# Side-chain swaps in a nanobody against a Bacillota DUF3791 protein

The surface covered by the nanobody (VHH) lay across helices and loops of its target, a DUF3791 domain-containing protein from Bacillota. It comprised a short loop, the helix following that loop, and the end of the last helix with its C-terminal tail, and it mixed hydrophobic, polar and charged side chains.

Target sequence: MSEQKKKIGFTVACVNEFAQQHNLSIQESFRYLFQFKGIAFIKENYEVEHTLDFGTIVEDLGILCRKNGGVL

Starting nanobody: QVQLQESGGGLVQAGGSLRLSCTTSGFTSSIASLSWFRQAPGEEREFVGAIRLDDGDTYYADSVKGRFTISRDNAKNTFYLQMNSLKTEDTAVYYCAAMAILPTSSGPNRIKYYWGQGTQVTVSS

Folding the sequences together gives this model.
């Protein structure tokens, strides 16, 4: 499987897990993560983040997004 | 209805200080944070800093950390951006914003954003 396909699949999983943990639709989760640099963070930090459990990943996304104006 | 109104913008010399105010009204318990953004001409709107309403924690963009401070006065329904050690690159229109997490009766939460109209800050060399 190509590295790009692996990165896309991981990004989708992160969006889904973030949505579940924050009780958002998948659409709202993506919108939020995109607006507050969460999607960019996932792509730029794939090498580390894909090795972590999703609880830790969602926590990292929360911290990152709050530093960029997010409320979650 | 949620409303935000910025004030306190103006002209200031580099190295100087300025305090911006954001007066708020119509807030509900769904409002989760208050924040400041800025936009220079021809650039995208940039996050400056935020305060969470549940615990009072503050967050700042790296470009302003240590120079800018957010505070609230709940009795006046006002929050502030204290801007110290101003640089010419801080020149921008500054917007205050409120973010709400809105529960729904049967589905996932919705996120809604409310914006002020902005106040100009110009830092001269």
């Amino acid at each position: 499987m190509s590295e790009q396909k692996k990165k896309i699949g991981f990004t989708v999983a992160c969006v889904n897990e973030f949505a579940q943990q924050h009780n958002l639709s998948i659409q709202e989760s993506f919108r939020y993560l995109f607006q507050f640099k969460g999607i960019a963070f996932i792509k730029e930090n794939y090498e580390v983040e894909h090795t972590l459990d999703f609880g830790t990943i969602v926590e990292d996304l929360g911290i990152l997004c709050r530093k960029n104006g997010g409320v979650l | 209805q949620v409303q935000l109104q910025e004030s306190g913008g103006g002209l200031v010399q580099a190295g100087g200080s300025l305090r911006l105010s954001c007066t708020t009204s119509g807030f509900t318990s769904s409002i989760a944070s208050l924040s400041w953004f800025r936009q220079a001409p021809g650039e995208e709107r940039e996050f400056v800093g935020a305060i969470r309403l549940d615990d009072g924690d503050t967050y700042y963009a790296d470009s302003v950390k240590g120079r800018f401070t957010i505070s609230r006065d709940n009795a006046k329904n006002t929050f502030y951006l204290q801007m110290n050690s101003l640089k010419t690159e801080d020149t921008a229109v500054y917007y205050c914003a409120a973010m709400a997490i809105l529960p729904t009766s049967s589905g996932p939460n919705r996120i809604k954003y409310y914006w002020g109209q902005g106040t100009q800050v110009t830092v001269s060399s």

Residues are numbered sequentially along each chain, not by an antibody scheme. In the starting model, the binder's CDR1 lay against target V71, while CDR2 and framework residue F47 met the stretch from target R66 to V71. CDR3 reached from target N23, L24 and S25, across helix residues E28, Y32, Q35 and F36, to the tail.

All structures and binding outcomes here were computed, and none was measured. Each mutant was built on, and compared with, the best design at that point, called the template.

## 1. A32→F

The CDR1 swap A32→F was predicted to weaken binding. The alanine had rested against target V71, whereas the mutant could not be placed reliably on the target. A phenyl ring may have been too large for a site that accommodated a methyl group.

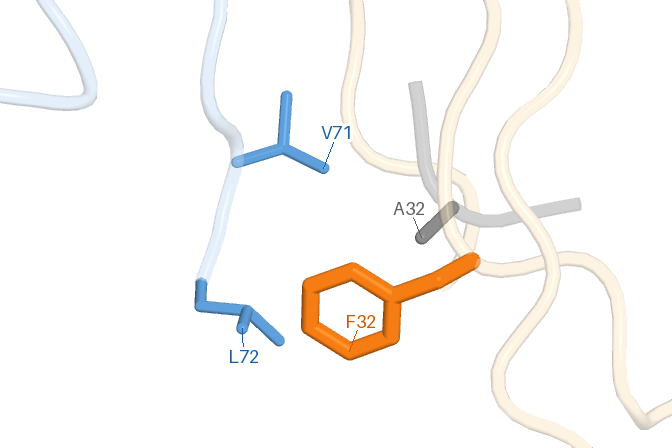
Binder swap A32→F near target V71 and L72, with the old side chain in gray, the new one in orange and target residues in blue. Here and below, any dashes link polar atoms that lie close in one sampled model; the text goes by what most predictions agree on, which may be fewer bonds.

## 2. R52→Y and I101→L

Together, R52→Y in CDR2 and I101→L in CDR3 were predicted to be deleterious. Binder R52 had hydrogen-bonded to the backbone of target V71 and lain against target R66, despite their shared positive charge. Binder I101 had touched target V71 and L72. With no dependable model of the new complex, the loss could not be assigned to either swap.

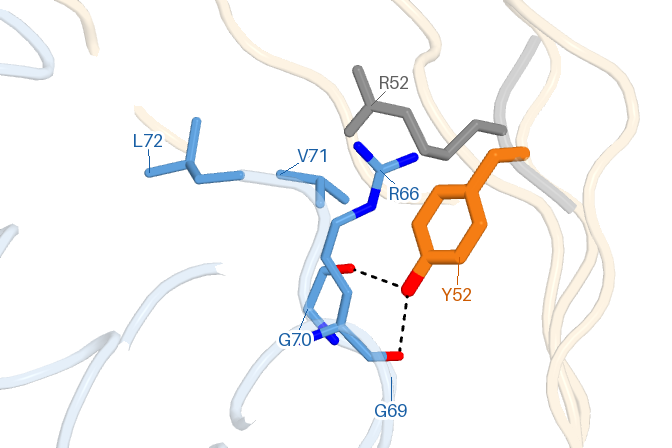
Binder swap R52→Y beside target R66 and the tail from G69 to L72.

## 3. R52→L and N109→D

The mutant carrying R52→L in CDR2 and N109→D in CDR3 was predicted to bind much more weakly. In the template, R52 bonded to the backbone of target V71, and N109 shared a main-chain hydrogen bond with target N23. A leucine side chain cannot form hydrogen bonds, and aspartate adds a negative charge. Either might have been costly, but the mutant's contacts were too uncertain to tell.

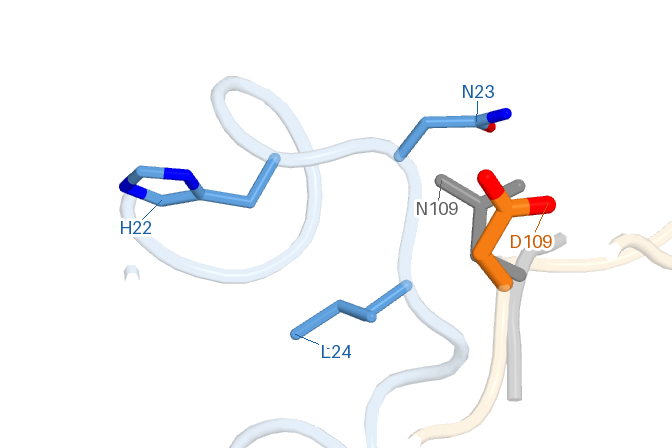
Binder swap N109→D, laid onto the template's pose, with target H22, N23 and L24.

## 4. N109→L

N109→L was predicted to be neutral and was not retained. Leucine preserved the main-chain hydrogen bond to target N23, although binder I101 lost contact with target L72. Because that bond uses only backbone atoms, it plausibly had little need of the asparagine side chain.

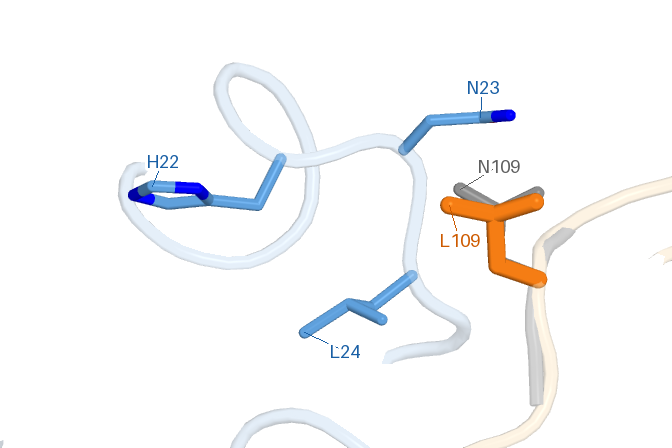
Binder swap N109→L alongside target H22, N23 and L24.

## 5. P108→Y and R110→K

Weaker binding was predicted for the CDR3 pair P108→Y and R110→K. The proline had sat against target L24 and S25, while the arginine had only grazed target E28. Lysine conserves the positive charge, whereas tyrosine adds bulk and removes proline's backbone constraint. The latter was the larger chemical change, but the swaps were not separated and the mutant's position was unresolved.

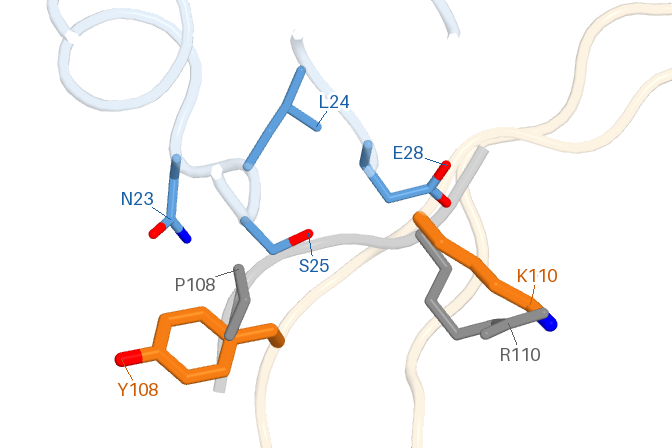
Binder swaps P108→Y and R110→K, superimposed on the template's pose, with target N23, L24, S25 and E28.

## 6. I111→D

I111→D in CDR3 was predicted to be strongly deleterious. The isoleucine had nestled against target L24 and Y32, with its backbone hydrogen-bonded to target E28. No trustworthy arrangement emerged for the mutant. Aspartate probably fared badly because it replaced hydrophobic packing with a charge that is costly to bury, close to an acidic target residue.

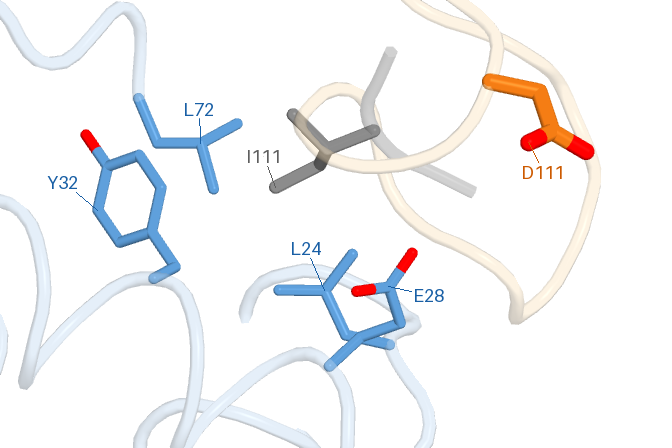
Binder swap I111→D, laid onto the template's pose, among target L24, E28, Y32 and L72.

## 7. S33→W

With S33→W in CDR1, the nanobody was predicted to bind more weakly. Like the neighboring alanine, the serine had contacted target V71. The tryptophan's contacts could not be established, although crowding of the target's tail by its large indole ring was a reasonable explanation.

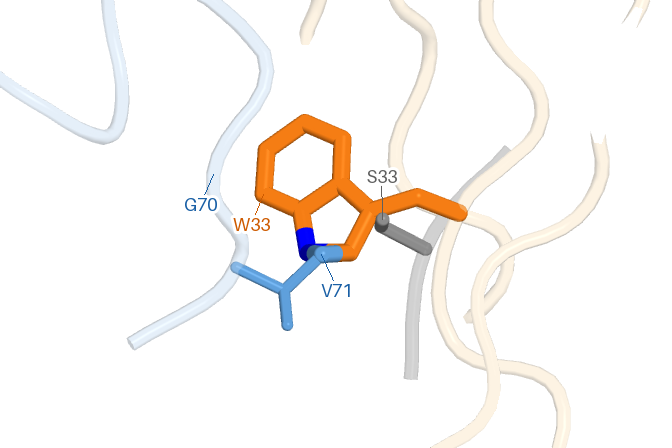
Binder swap S33→W next to target G70 and V71.

## 8. S33→F and Y113→I

Combining S33→F in CDR1 with Y113→I in CDR3 was predicted to be deleterious. The serine had touched target V71, and the tyrosine had lain against target Q35 and F36 while hydrogen-bonding to Q35. The swaps added bulk at one site and removed an aromatic ring and its hydroxyl at the other. Either could have contributed, and the modelled complex was too doubtful to distinguish them.

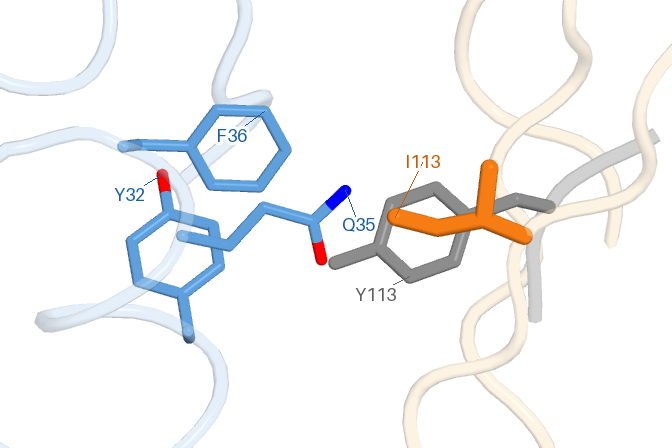
Binder swap Y113→I facing target Y32, Q35 and F36.

## 9. A32→I

The A32→I mutant was predicted to bind more weakly. What replaced alanine's contact with target V71 was unclear, because no reliable binding geometry was found. A branched aliphatic side chain had now fared poorly here, as had an aromatic one, suggesting that size was the difficulty.

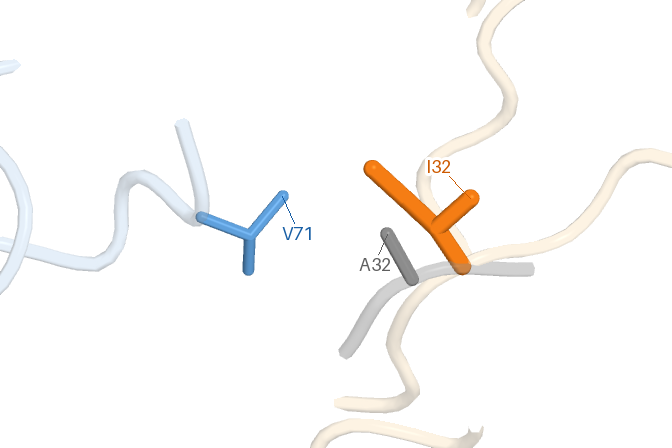
Binder swap A32→I with target V71.

## 10. S33→W and I111→M

A large loss of affinity was predicted when S33→W accompanied I111→M. The original residues had contacted target V71 and target L24, E28 and Y32, respectively, and their replacements could not be located with confidence. Since S33→W alone had been less damaging, flexible methionine may have added a penalty of its own, though it was not examined singly.

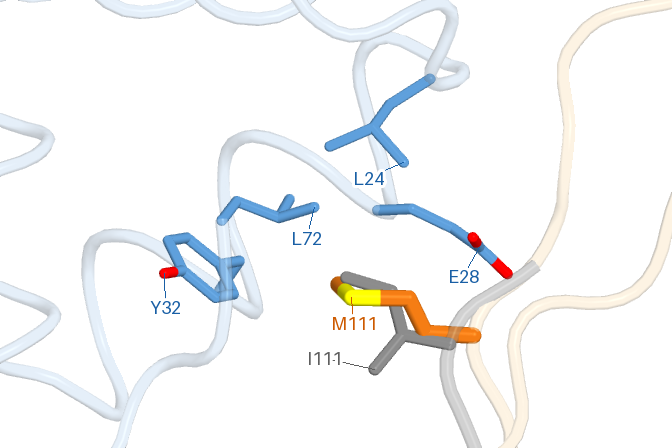
Binder swap I111→M amid target L24, E28, Y32 and L72.

## 11. S33→Y

S33→Y was predicted to be deleterious. The serine's contact with target V71 gave way to a poorly defined interface, even though tyrosine also carries a hydroxyl. Every mutant with an aromatic residue at binder position 33 had lost ground, consistent with limited room beside the tail.

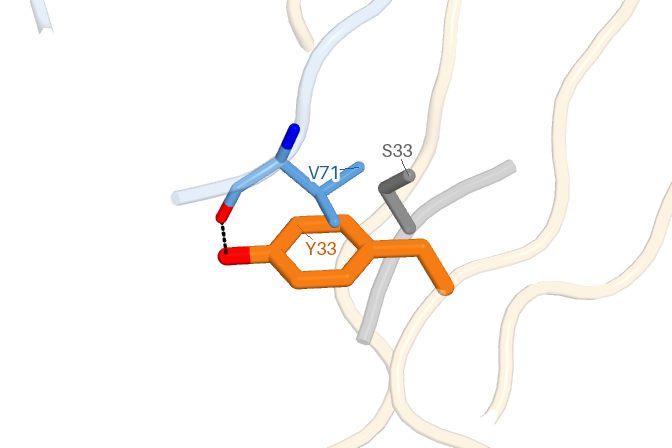
Binder swap S33→Y beside target V71.

## 12. R52→V

The single swap R52→V lowered the predicted affinity. Valine removed the positive charge near target R66, but its short, nonpolar side chain could not reproduce arginine's hydrogen bond to the backbone of target V71. Lost reach and bonding may have outweighed any relief of repulsion, although the mutant's placement was uncertain.

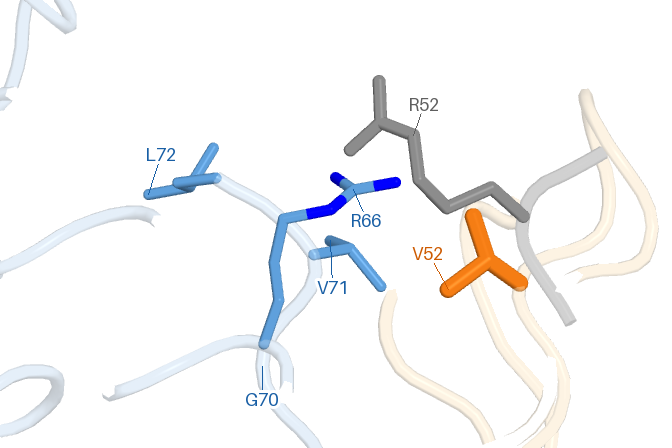
Binder swap R52→V near target R66, G70, V71 and L72.

## 13. M99→T

Predicted binding was essentially unchanged by M99→T in CDR3, so the starting design remained the template. Methionine had touched target F36, G69 and V71, whereas threonine reached only V71. The longer side chain's additional contacts apparently brought little net benefit.

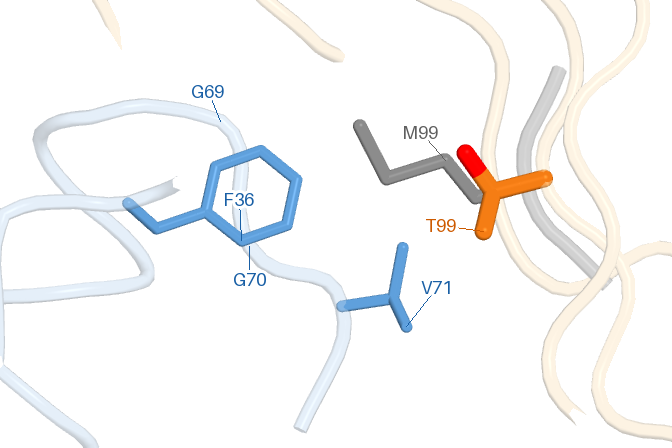
Binder swap M99→T with target F36, G69, G70 and V71.

## 14. P108→R and I111→L

The CDR3 mutant with P108→R and I111→L was predicted to bind much more tightly, and it became the template. Where proline had simply rested against target L24 and S25, arginine hydrogen-bonded to the L24 backbone and stayed against S25. Leucine kept isoleucine's contacts with target L24 and Y32 and also reached target L72, though the backbone bond to target E28 was no longer seen.

Nearby, the backbone of binder G107 gained a hydrogen bond to target N23, and binder N109 gained one to the backbone of target H22. The improvement plausibly reflected better bonding along the target's loop and hydrophobic packing that extended to its tail. Neither swap was made alone, so the credit belonged to the pair.

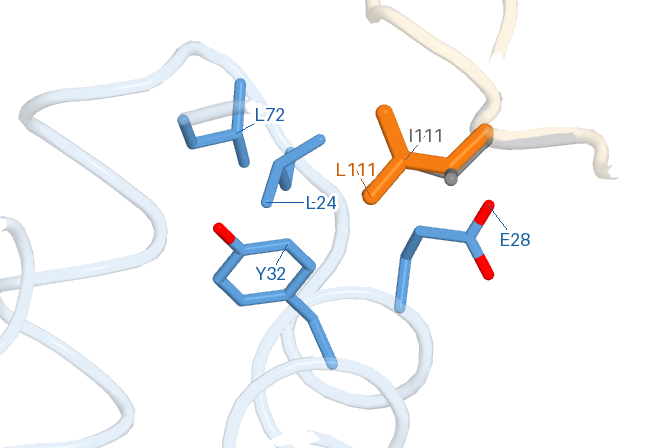
Binder swap I111→L among target L24, E28, Y32 and L72.

## 15. R52→Y

On the new template, R52→Y was predicted to be deleterious and was discarded. Tyrosine exchanged arginine's bond to the target V71 backbone for bonds to the backbones of target R66 and G70, lay against those residues and removed the like-charge pairing. Elsewhere, however, binder S33 lost contact with target V71, as did binder M99 with target Y32. Those losses may have offset a locally reasonable fit.

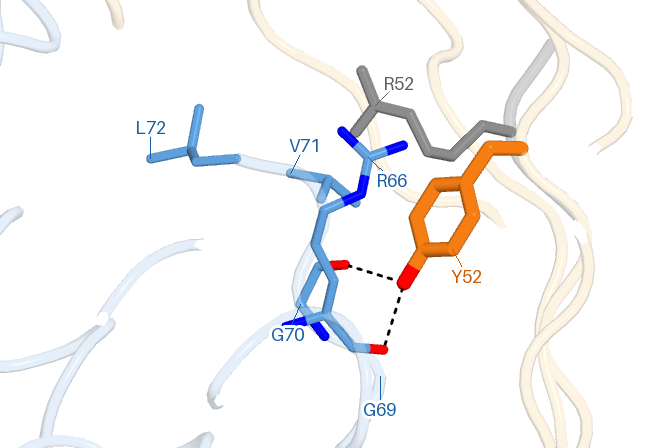
Binder swap R52→Y with target R66, G69, G70, V71 and L72.

## 16. P103→R

P103→R in CDR3 made no appreciable difference to predicted binding and was not carried forward. The proline had made no consistent contact with the target, and arginine merely brushed target N23. Contacts of binder I101 with target L72 and of binder L111 with target L24 disappeared, without evident net cost.

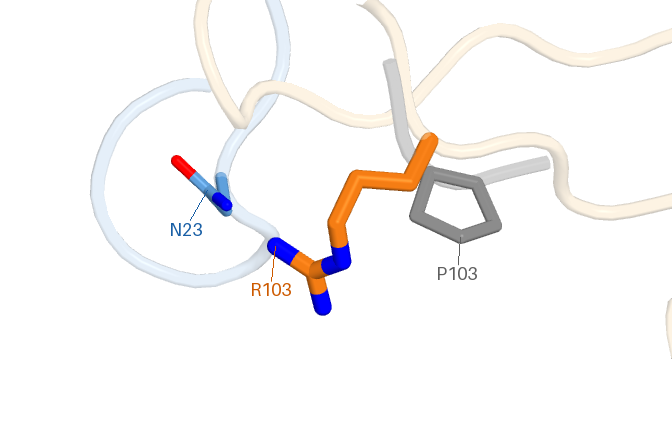
Binder swap P103→R near target N23.

## 17. M99→G

M99→G was predicted to be beneficial and was incorporated into the template. Methionine had by this stage lain against target Y32 and V71, while glycine made only marginal contact with V71. Binder S33 also lost touch with target V71, but binder Y113 now packed against that valine and hydrogen-bonded to its backbone.

Removing the side chain may have given the tyrosine room, or CDR3 the flexibility, to approach the tail. Threonine, neutral on the earlier template, may have been too small a reduction, although the different backgrounds limited that comparison.

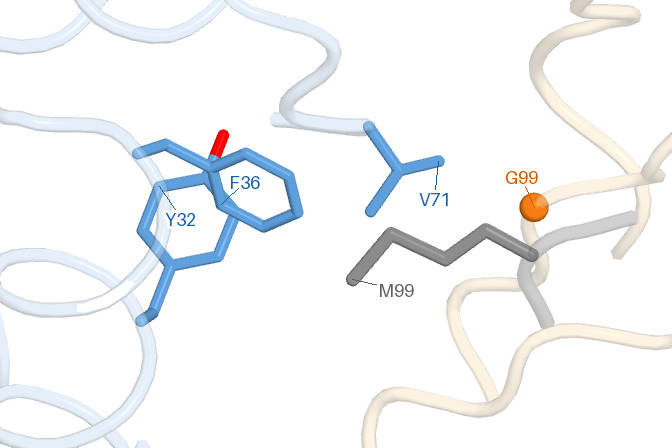
Binder swap M99→G beside target Y32, F36 and V71.

## 18. R52→Y and L111→I

R52→Y combined with the reversion L111→I was predicted to be neutral, leaving the template unchanged. Tyrosine again bonded to the backbones of target R66 and G70 in place of V71, and this time also packed against V71. In this template, binder L111 touched target L24, E28, Y32, V71 and L72 and made a backbone hydrogen bond to E28. Isoleucine retained all of these except the packing against E28.

The isomers therefore appeared to fill the site similarly, though opposing effects of the swaps could not be excluded.

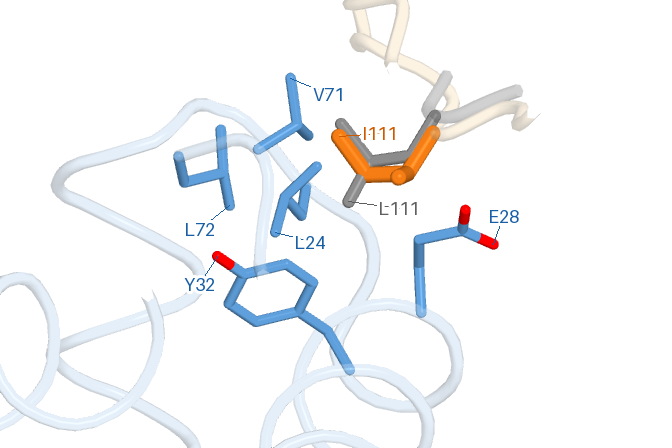
Binder swap L111→I surrounded by target L24, E28, Y32, V71 and L72.

## The best design and what the target favored

The best design came from mutant 17 and carried P108→R, I111→L and M99→G, all in CDR3. It was predicted to bind much more tightly than the starting nanobody, and its interface was modelled with moderate confidence.

Final nanobody: QVQLQESGGGLVQAGGSLRLSCTTSGFTSSIASLSWFRQAPGEEREFVGAIRLDDGDTYYADSVKGRFTISRDNAKNTFYLQMNSLKTEDTAVYYCAAGAILPTSSGRNRLKYYWGQGTQVTVSS

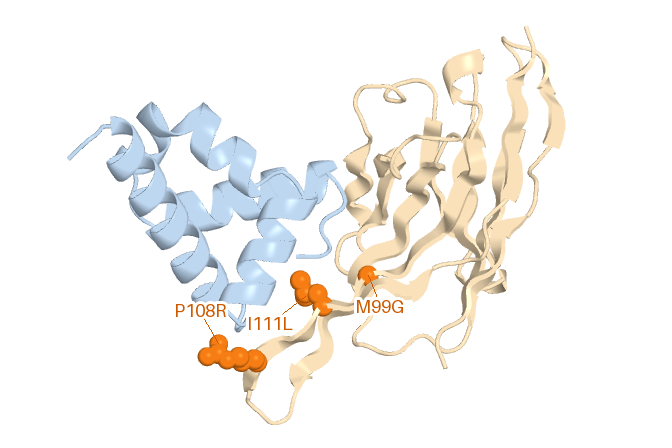
The final complex, with the target in pale blue, the binder in pale orange and side chains that differ from the start as orange spheres.

The predictions favored a binder that covered the target's hydrophobic side chains and hydrogen-bonded to the backbone of its loop and tail. Binder position 111 called for a branched hydrophobic residue, leucine or isoleucine, against target L24, Y32, V71 and L72. Binder I101 also covered the tail, and Y113 bridged target F36 and V71, apparently helped by glycine at binder position 99. Binder F47 and Y59 supplied aromatic packing along target R66 to G69, but were never varied.

Among the polar contacts, arginine at binder position 108, introduced together with L111, was favored beside the target L24 backbone. Binder position 109 paired with target N23 through its main chain and tolerated leucine in the starting design. Arginine remained the best-supported choice at binder position 52 despite the nearby target R66, with tyrosine matching it only in one combination.

The predictions argued against bulky residues at binder positions 32 and 33, against aliphatic replacements for R52, and against aspartate, and possibly methionine, at position 111. Added bulk beside target V71 was consistently disfavored, whereas removing the side chain at binder position 99 improved predicted binding.